Student: The target is a RimJ/RimL family N-acetyltransferase from Thermomonosporaceae: MGTARGFYPGPMRTLSTARLELRSWEEGFEDDLFRLSSDERMMRFIGDGRPWSRERTAERHQACLRHWEQYGFGWRGIFDRGDFAGVAALNRLGTKVPGIEEDAIEIGWWVAPEAWGRGLATETALALRDDAFGELGAQRLAARYQPGNEASGRIMVKIGMRAYGDTVGTAGEPVRVCELRRADWEALRP

The starting antibody Fv is: VH: EVQLVQSGAEVKKPGASVKVSCKASGYNILIFFMHWVRQAPGQGLEWIGYINADNGIKTYRRKFQGRVTMTADTSTSTVYMELSSLRSEDTAVYYCAREGESAFEFDYWGQGTLVTVSS VL: DVQVTQSPSSLSASVGDRVTITCRSSQSIRKNNNIDYLSWYLHKPGKAPQLLIYEASKRFSGVPDRFSGSGSGTDFTLTISSLQPEDFATYYCQQYYSDTFTFGQGTKVEIK

How does it sit?

Tutor: Every structure and verdict on binding here comes from computation, not experiment. With each chain numbered sequentially, VH E101 meets the target's G117 to L120 backbone, while VH F33, E99, A103 and F104 surround target R154. VH I31 and N52 hydrogen-bond to target K158, and VH D54 pairs with target R129. VL K31, N33 and Y37 cover target R44, G148 and E150.

Student: What does E to S at position 101 of VH do?

Tutor: E101 hydrogen-bonds to the backbone of target G117 through L120. The edit is predicted to be very harmful. The variant has no reliable placement, suggesting that serine lacks the reach or charge to hold that loop.

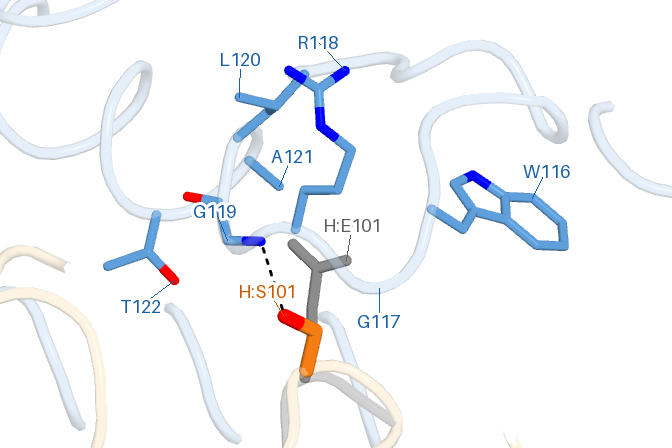
VH E to S at position 101 near target W116 to T122, with the old side chain gray, the new orange and target residues blue. These views use one predicted model apiece and draw its polar contacts as dashes; the discussion ignores those that don't recur across predictions.

Student: And F to M at position 33 of VH?

Tutor: F33 lies against target R154, V157 and K158. Methionine is expected to reduce affinity. It touches only K158, so the broad ring probably covers this helix better than a flexible chain.

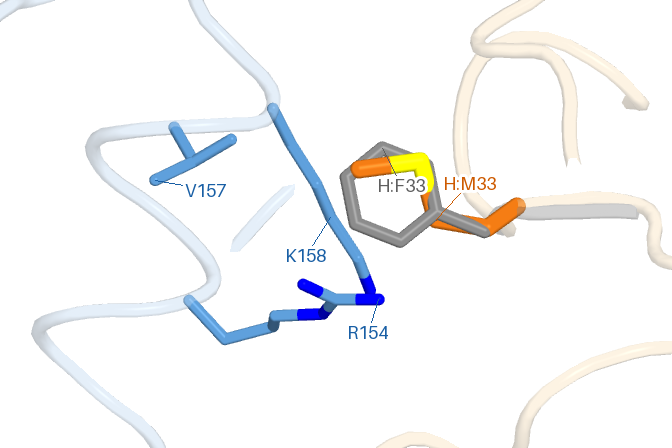
VH F to M at position 33, with target R154, V157 and K158.

Student: What about N to S at position 33 of VL?

Tutor: N33 hydrogen-bonds to target G148's backbone and, through its own backbone, to target R44. This is predicted to be helpful, and the variant becomes the incumbent. Serine loses the G148 bond but still touches that residue, keeps the R44 bond and adds target F45. Its smaller size may allow a closer fit.

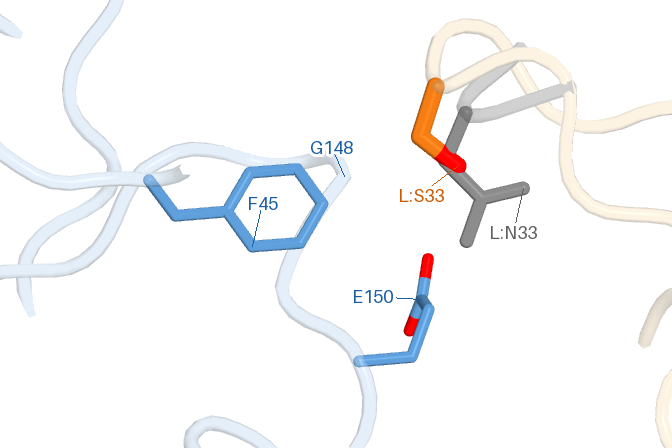
VL N to S at position 33, with target F45, G148 and E150.

Student: How does N to L at position 52 of VH fare?

Tutor: N52 hydrogen-bonds to target K158's backbone. Leucine is predicted to be harmless, with no gain, so the incumbent stays. It rests on K158, VH N55 takes over the bond, and VL I35 meets target R44, but VH D54 loses its salt bridge. These changes may cancel out.

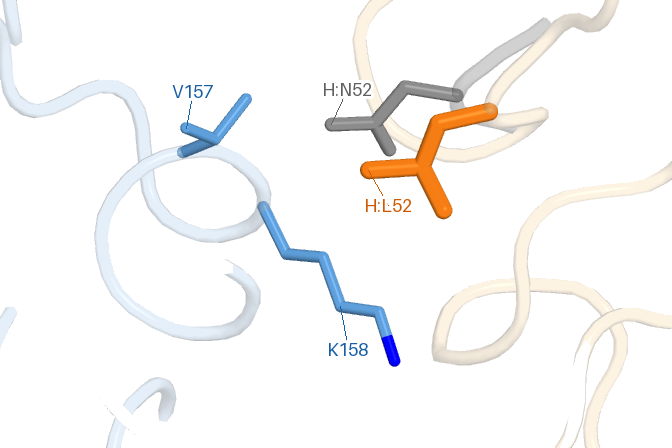
VH N to L at position 52, with target V157 and K158.

Student: And E to D at position 99 of VH?

Tutor: E99 forms a salt bridge with target R154. Shortening it is predicted to be severely damaging. No dependable pose emerges although the charge remains, so reach probably matters.

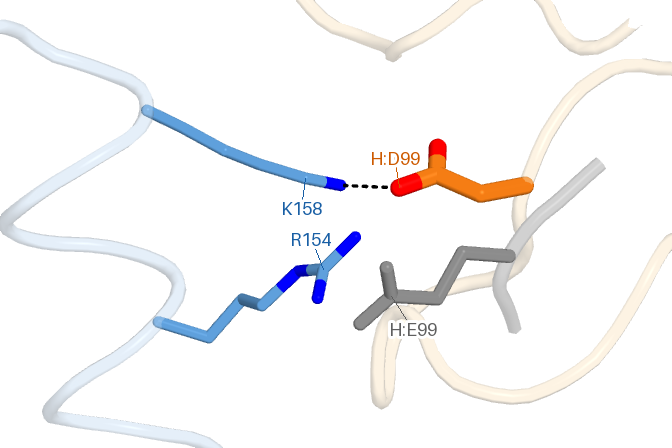
VH E to D at position 99, with target R154 and K158.

Student: What of E to Q at position 99 of VH with K to H at position 31 of VL?

Tutor: E99 pairs with target R154, while K31 only grazes target E150 in the incumbent. Together the edits are expected to reduce affinity sharply, leaving the pose uncertain. Losing the salt bridge is a plausible cause, though neither edit is isolated.

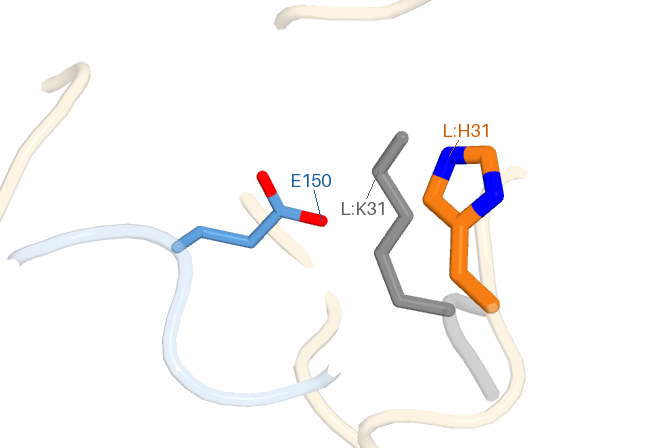
VL K to H at position 31 near target E150, with the variant laid onto the incumbent's pose.

Student: What about E to A at position 101 of VH?

Tutor: Here E101 bonds to the backbone of target G117, L120 and G119. Alanine is predicted to be harmful. It merely touches G117, and its methyl group cannot accept hydrogen bonds, which likely explains the loss.

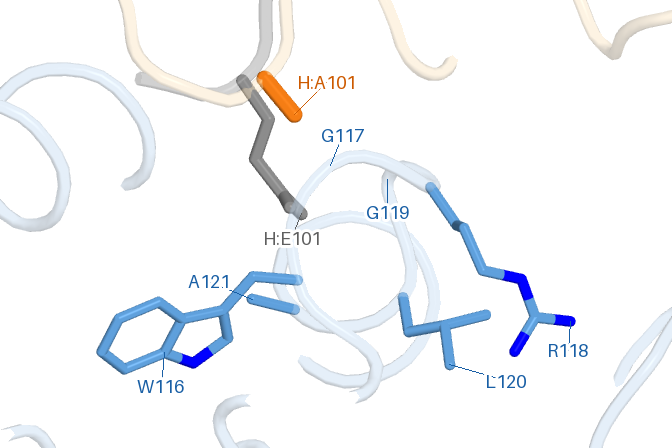
VH E to A at position 101, with target W116 to A121.

Student: And F to D at position 104 of VH?

Tutor: F104 leans on target R154. The edit is predicted to be highly damaging. Aspartate makes no lasting target contact, although VL D99 gains a salt bridge to R154. Another nearby acid apparently cannot replace a ring against the arginine.

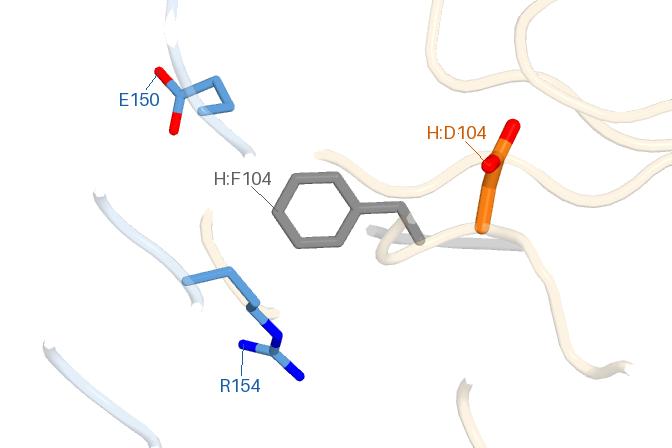
VH F to D at position 104, with target E150 and R154.

Student: Suppose VH takes both E to H at position 99 and F to Y at position 104?

Tutor: Both original residues engage target R154, one by charge and one by packing. The pair is predicted to be very harmful, and no trustworthy pose results. Every variant lacking E99 fares badly, which points there, but tyrosine may contribute.

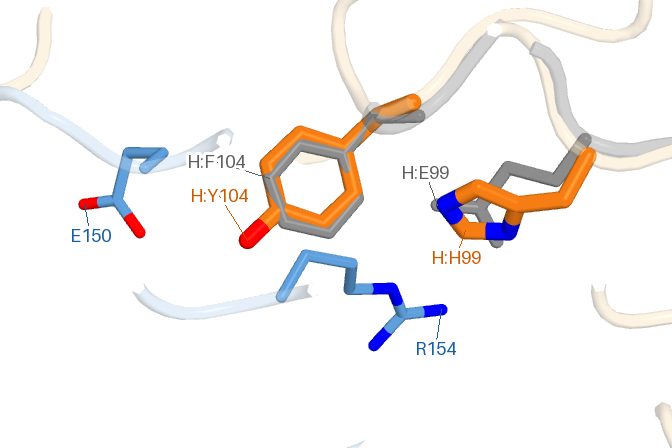
VH E to H at position 99 and F to Y at position 104, laid onto the incumbent's pose near target E150 and R154.

Student: How about A to W at position 103 of VH with Y to D at position 37 of VL?

Tutor: A103 touches target R154, and Y37 target E150. This variant is expected to reduce affinity. Tryptophan reaches target A151, R154, I155 and K158, while aspartate has no stable contact. VH I31 and F32 leave target G119, and the hydrogen bonds to K158 rearrange. Either crowding or swapping a ring for an acid near E150 could be responsible.

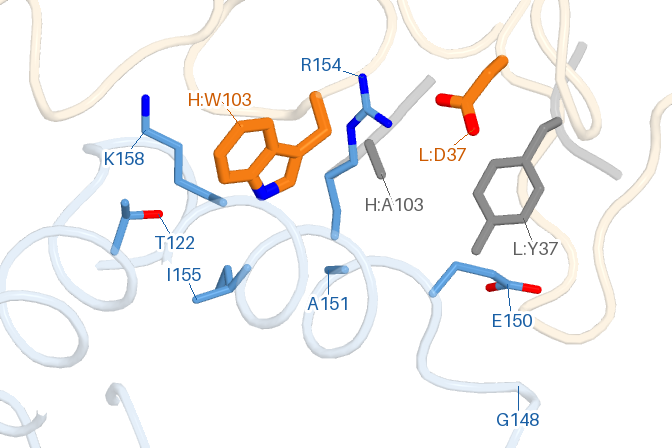
VH A to W at position 103 and VL Y to D at position 37, with target residues including E150, A151, R154, I155 and K158.

Student: And R to Q at position 98 of VH?

Tutor: R98 has no consistent contact with the target. Replacing it is predicted to be damaging. Glutamine has none either, so the contacts don't explain this result.

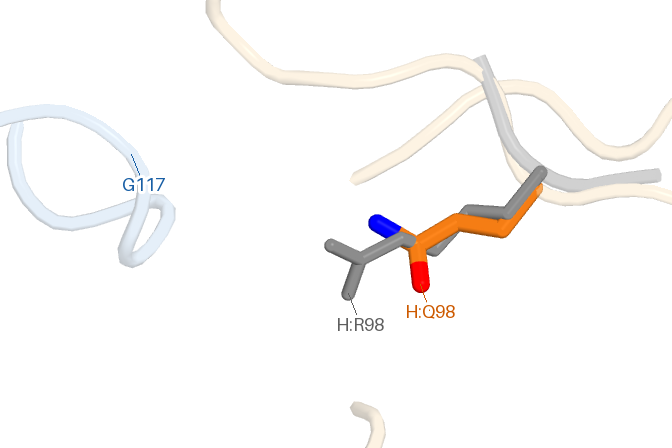
VH R to Q at position 98, with target G117.

Student: What does D to E at position 54 of VH do?

Tutor: D54 forms a salt bridge with target R129. Glutamate is expected to enhance affinity, and it joins VL S33 in the incumbent. It keeps the bridge and also touches target L126, probably thanks to its extra methylene.

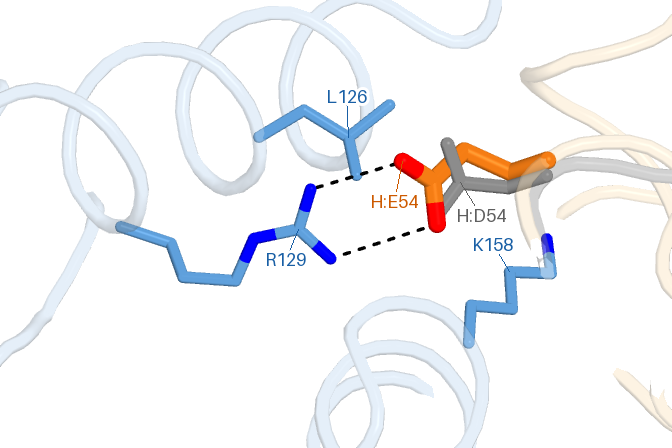
VH D to E at position 54, with target L126, R129 and K158.

Student: And A to Y at position 103 of VH?

Tutor: A103 sits against target R154. Tyrosine is predicted to be harmful. It hydrogen-bonds to target T122 and touches A151, R154 and I155, and other contacts appear elsewhere. However, VH F32 leaves target G119 and VH E101 loses its bond to target G117. The bulk seems to loosen the hold on that loop.

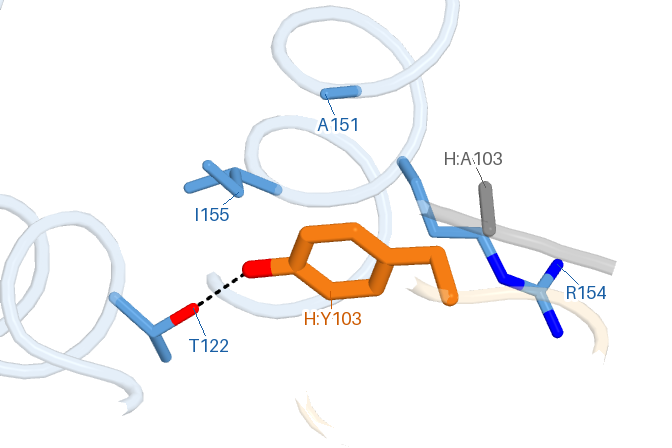
VH A to Y at position 103, with target T122, A151, R154 and I155.

Student: What about N to F at position 52 with A to P at position 103, both in VH?

Tutor: N52 bonds to target K158's backbone, and A103 touches target R154. The combination is predicted to be advantageous and becomes the incumbent. F52 rests on K158, and P103 on target A151 and R154. VH N55 takes over the backbone bond and VH Y50 meets R154, though VH E54 now lies near the like-charged target D130. Added packing without crowding may explain the gain, but neither edit can be credited alone.

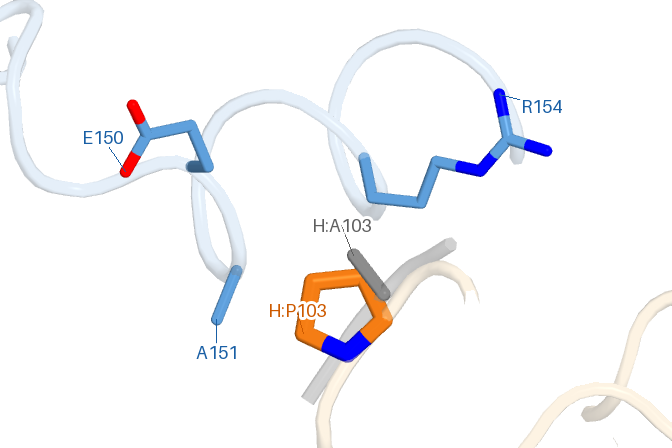
VH A to P at position 103, with target E150, A151 and R154.

Student: Which design is best overall?

Tutor: The one carrying VL S33 with VH F52, E54 and P103. Its interface is confidently modelled, and it is predicted to improve greatly on the start: VH: EVQLVQSGAEVKKPGASVKVSCKASGYNILIFFMHWVRQAPGQGLEWIGYIFAENGIKTYRRKFQGRVTMTADTSTSTVYMELSSLRSEDTAVYYCAREGESPFEFDYWGQGTLVTVSS VL: DVQVTQSPSSLSASVGDRVTITCRSSQSIRKNSNIDYLSWYLHKPGKAPQLLIYEASKRFSGVPDRFSGSGSGTDFTLTISSLQPEDFATYYCQQYYSDTFTFGQGTKVEIK

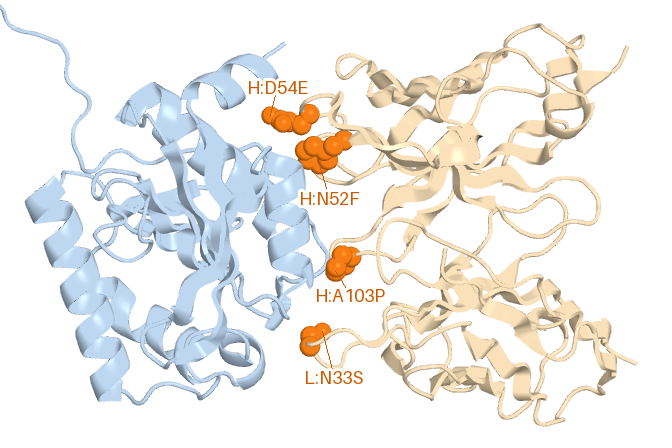
The final complex, with the target pale blue, the binder pale orange and side chains that differ from the start as orange spheres.

Student: So what does this target want from a binder?

Tutor: The predictions favor glutamates in VH: E99 for target R154, E101 for the backbone around target G119, and E54 for target R129 and L126. They also favor rings at VH 33 and 104 against the R154 helix, a small serine at VL 33, and phenylalanine at VH 52 paired with compact proline at 103. They argue against shortening or neutralizing VH E99 or E101, putting an acid at VH 104, or replacing VH R98 with glutamine. Large aromatics at VH 103 also look best avoided, even though they touch more of the target.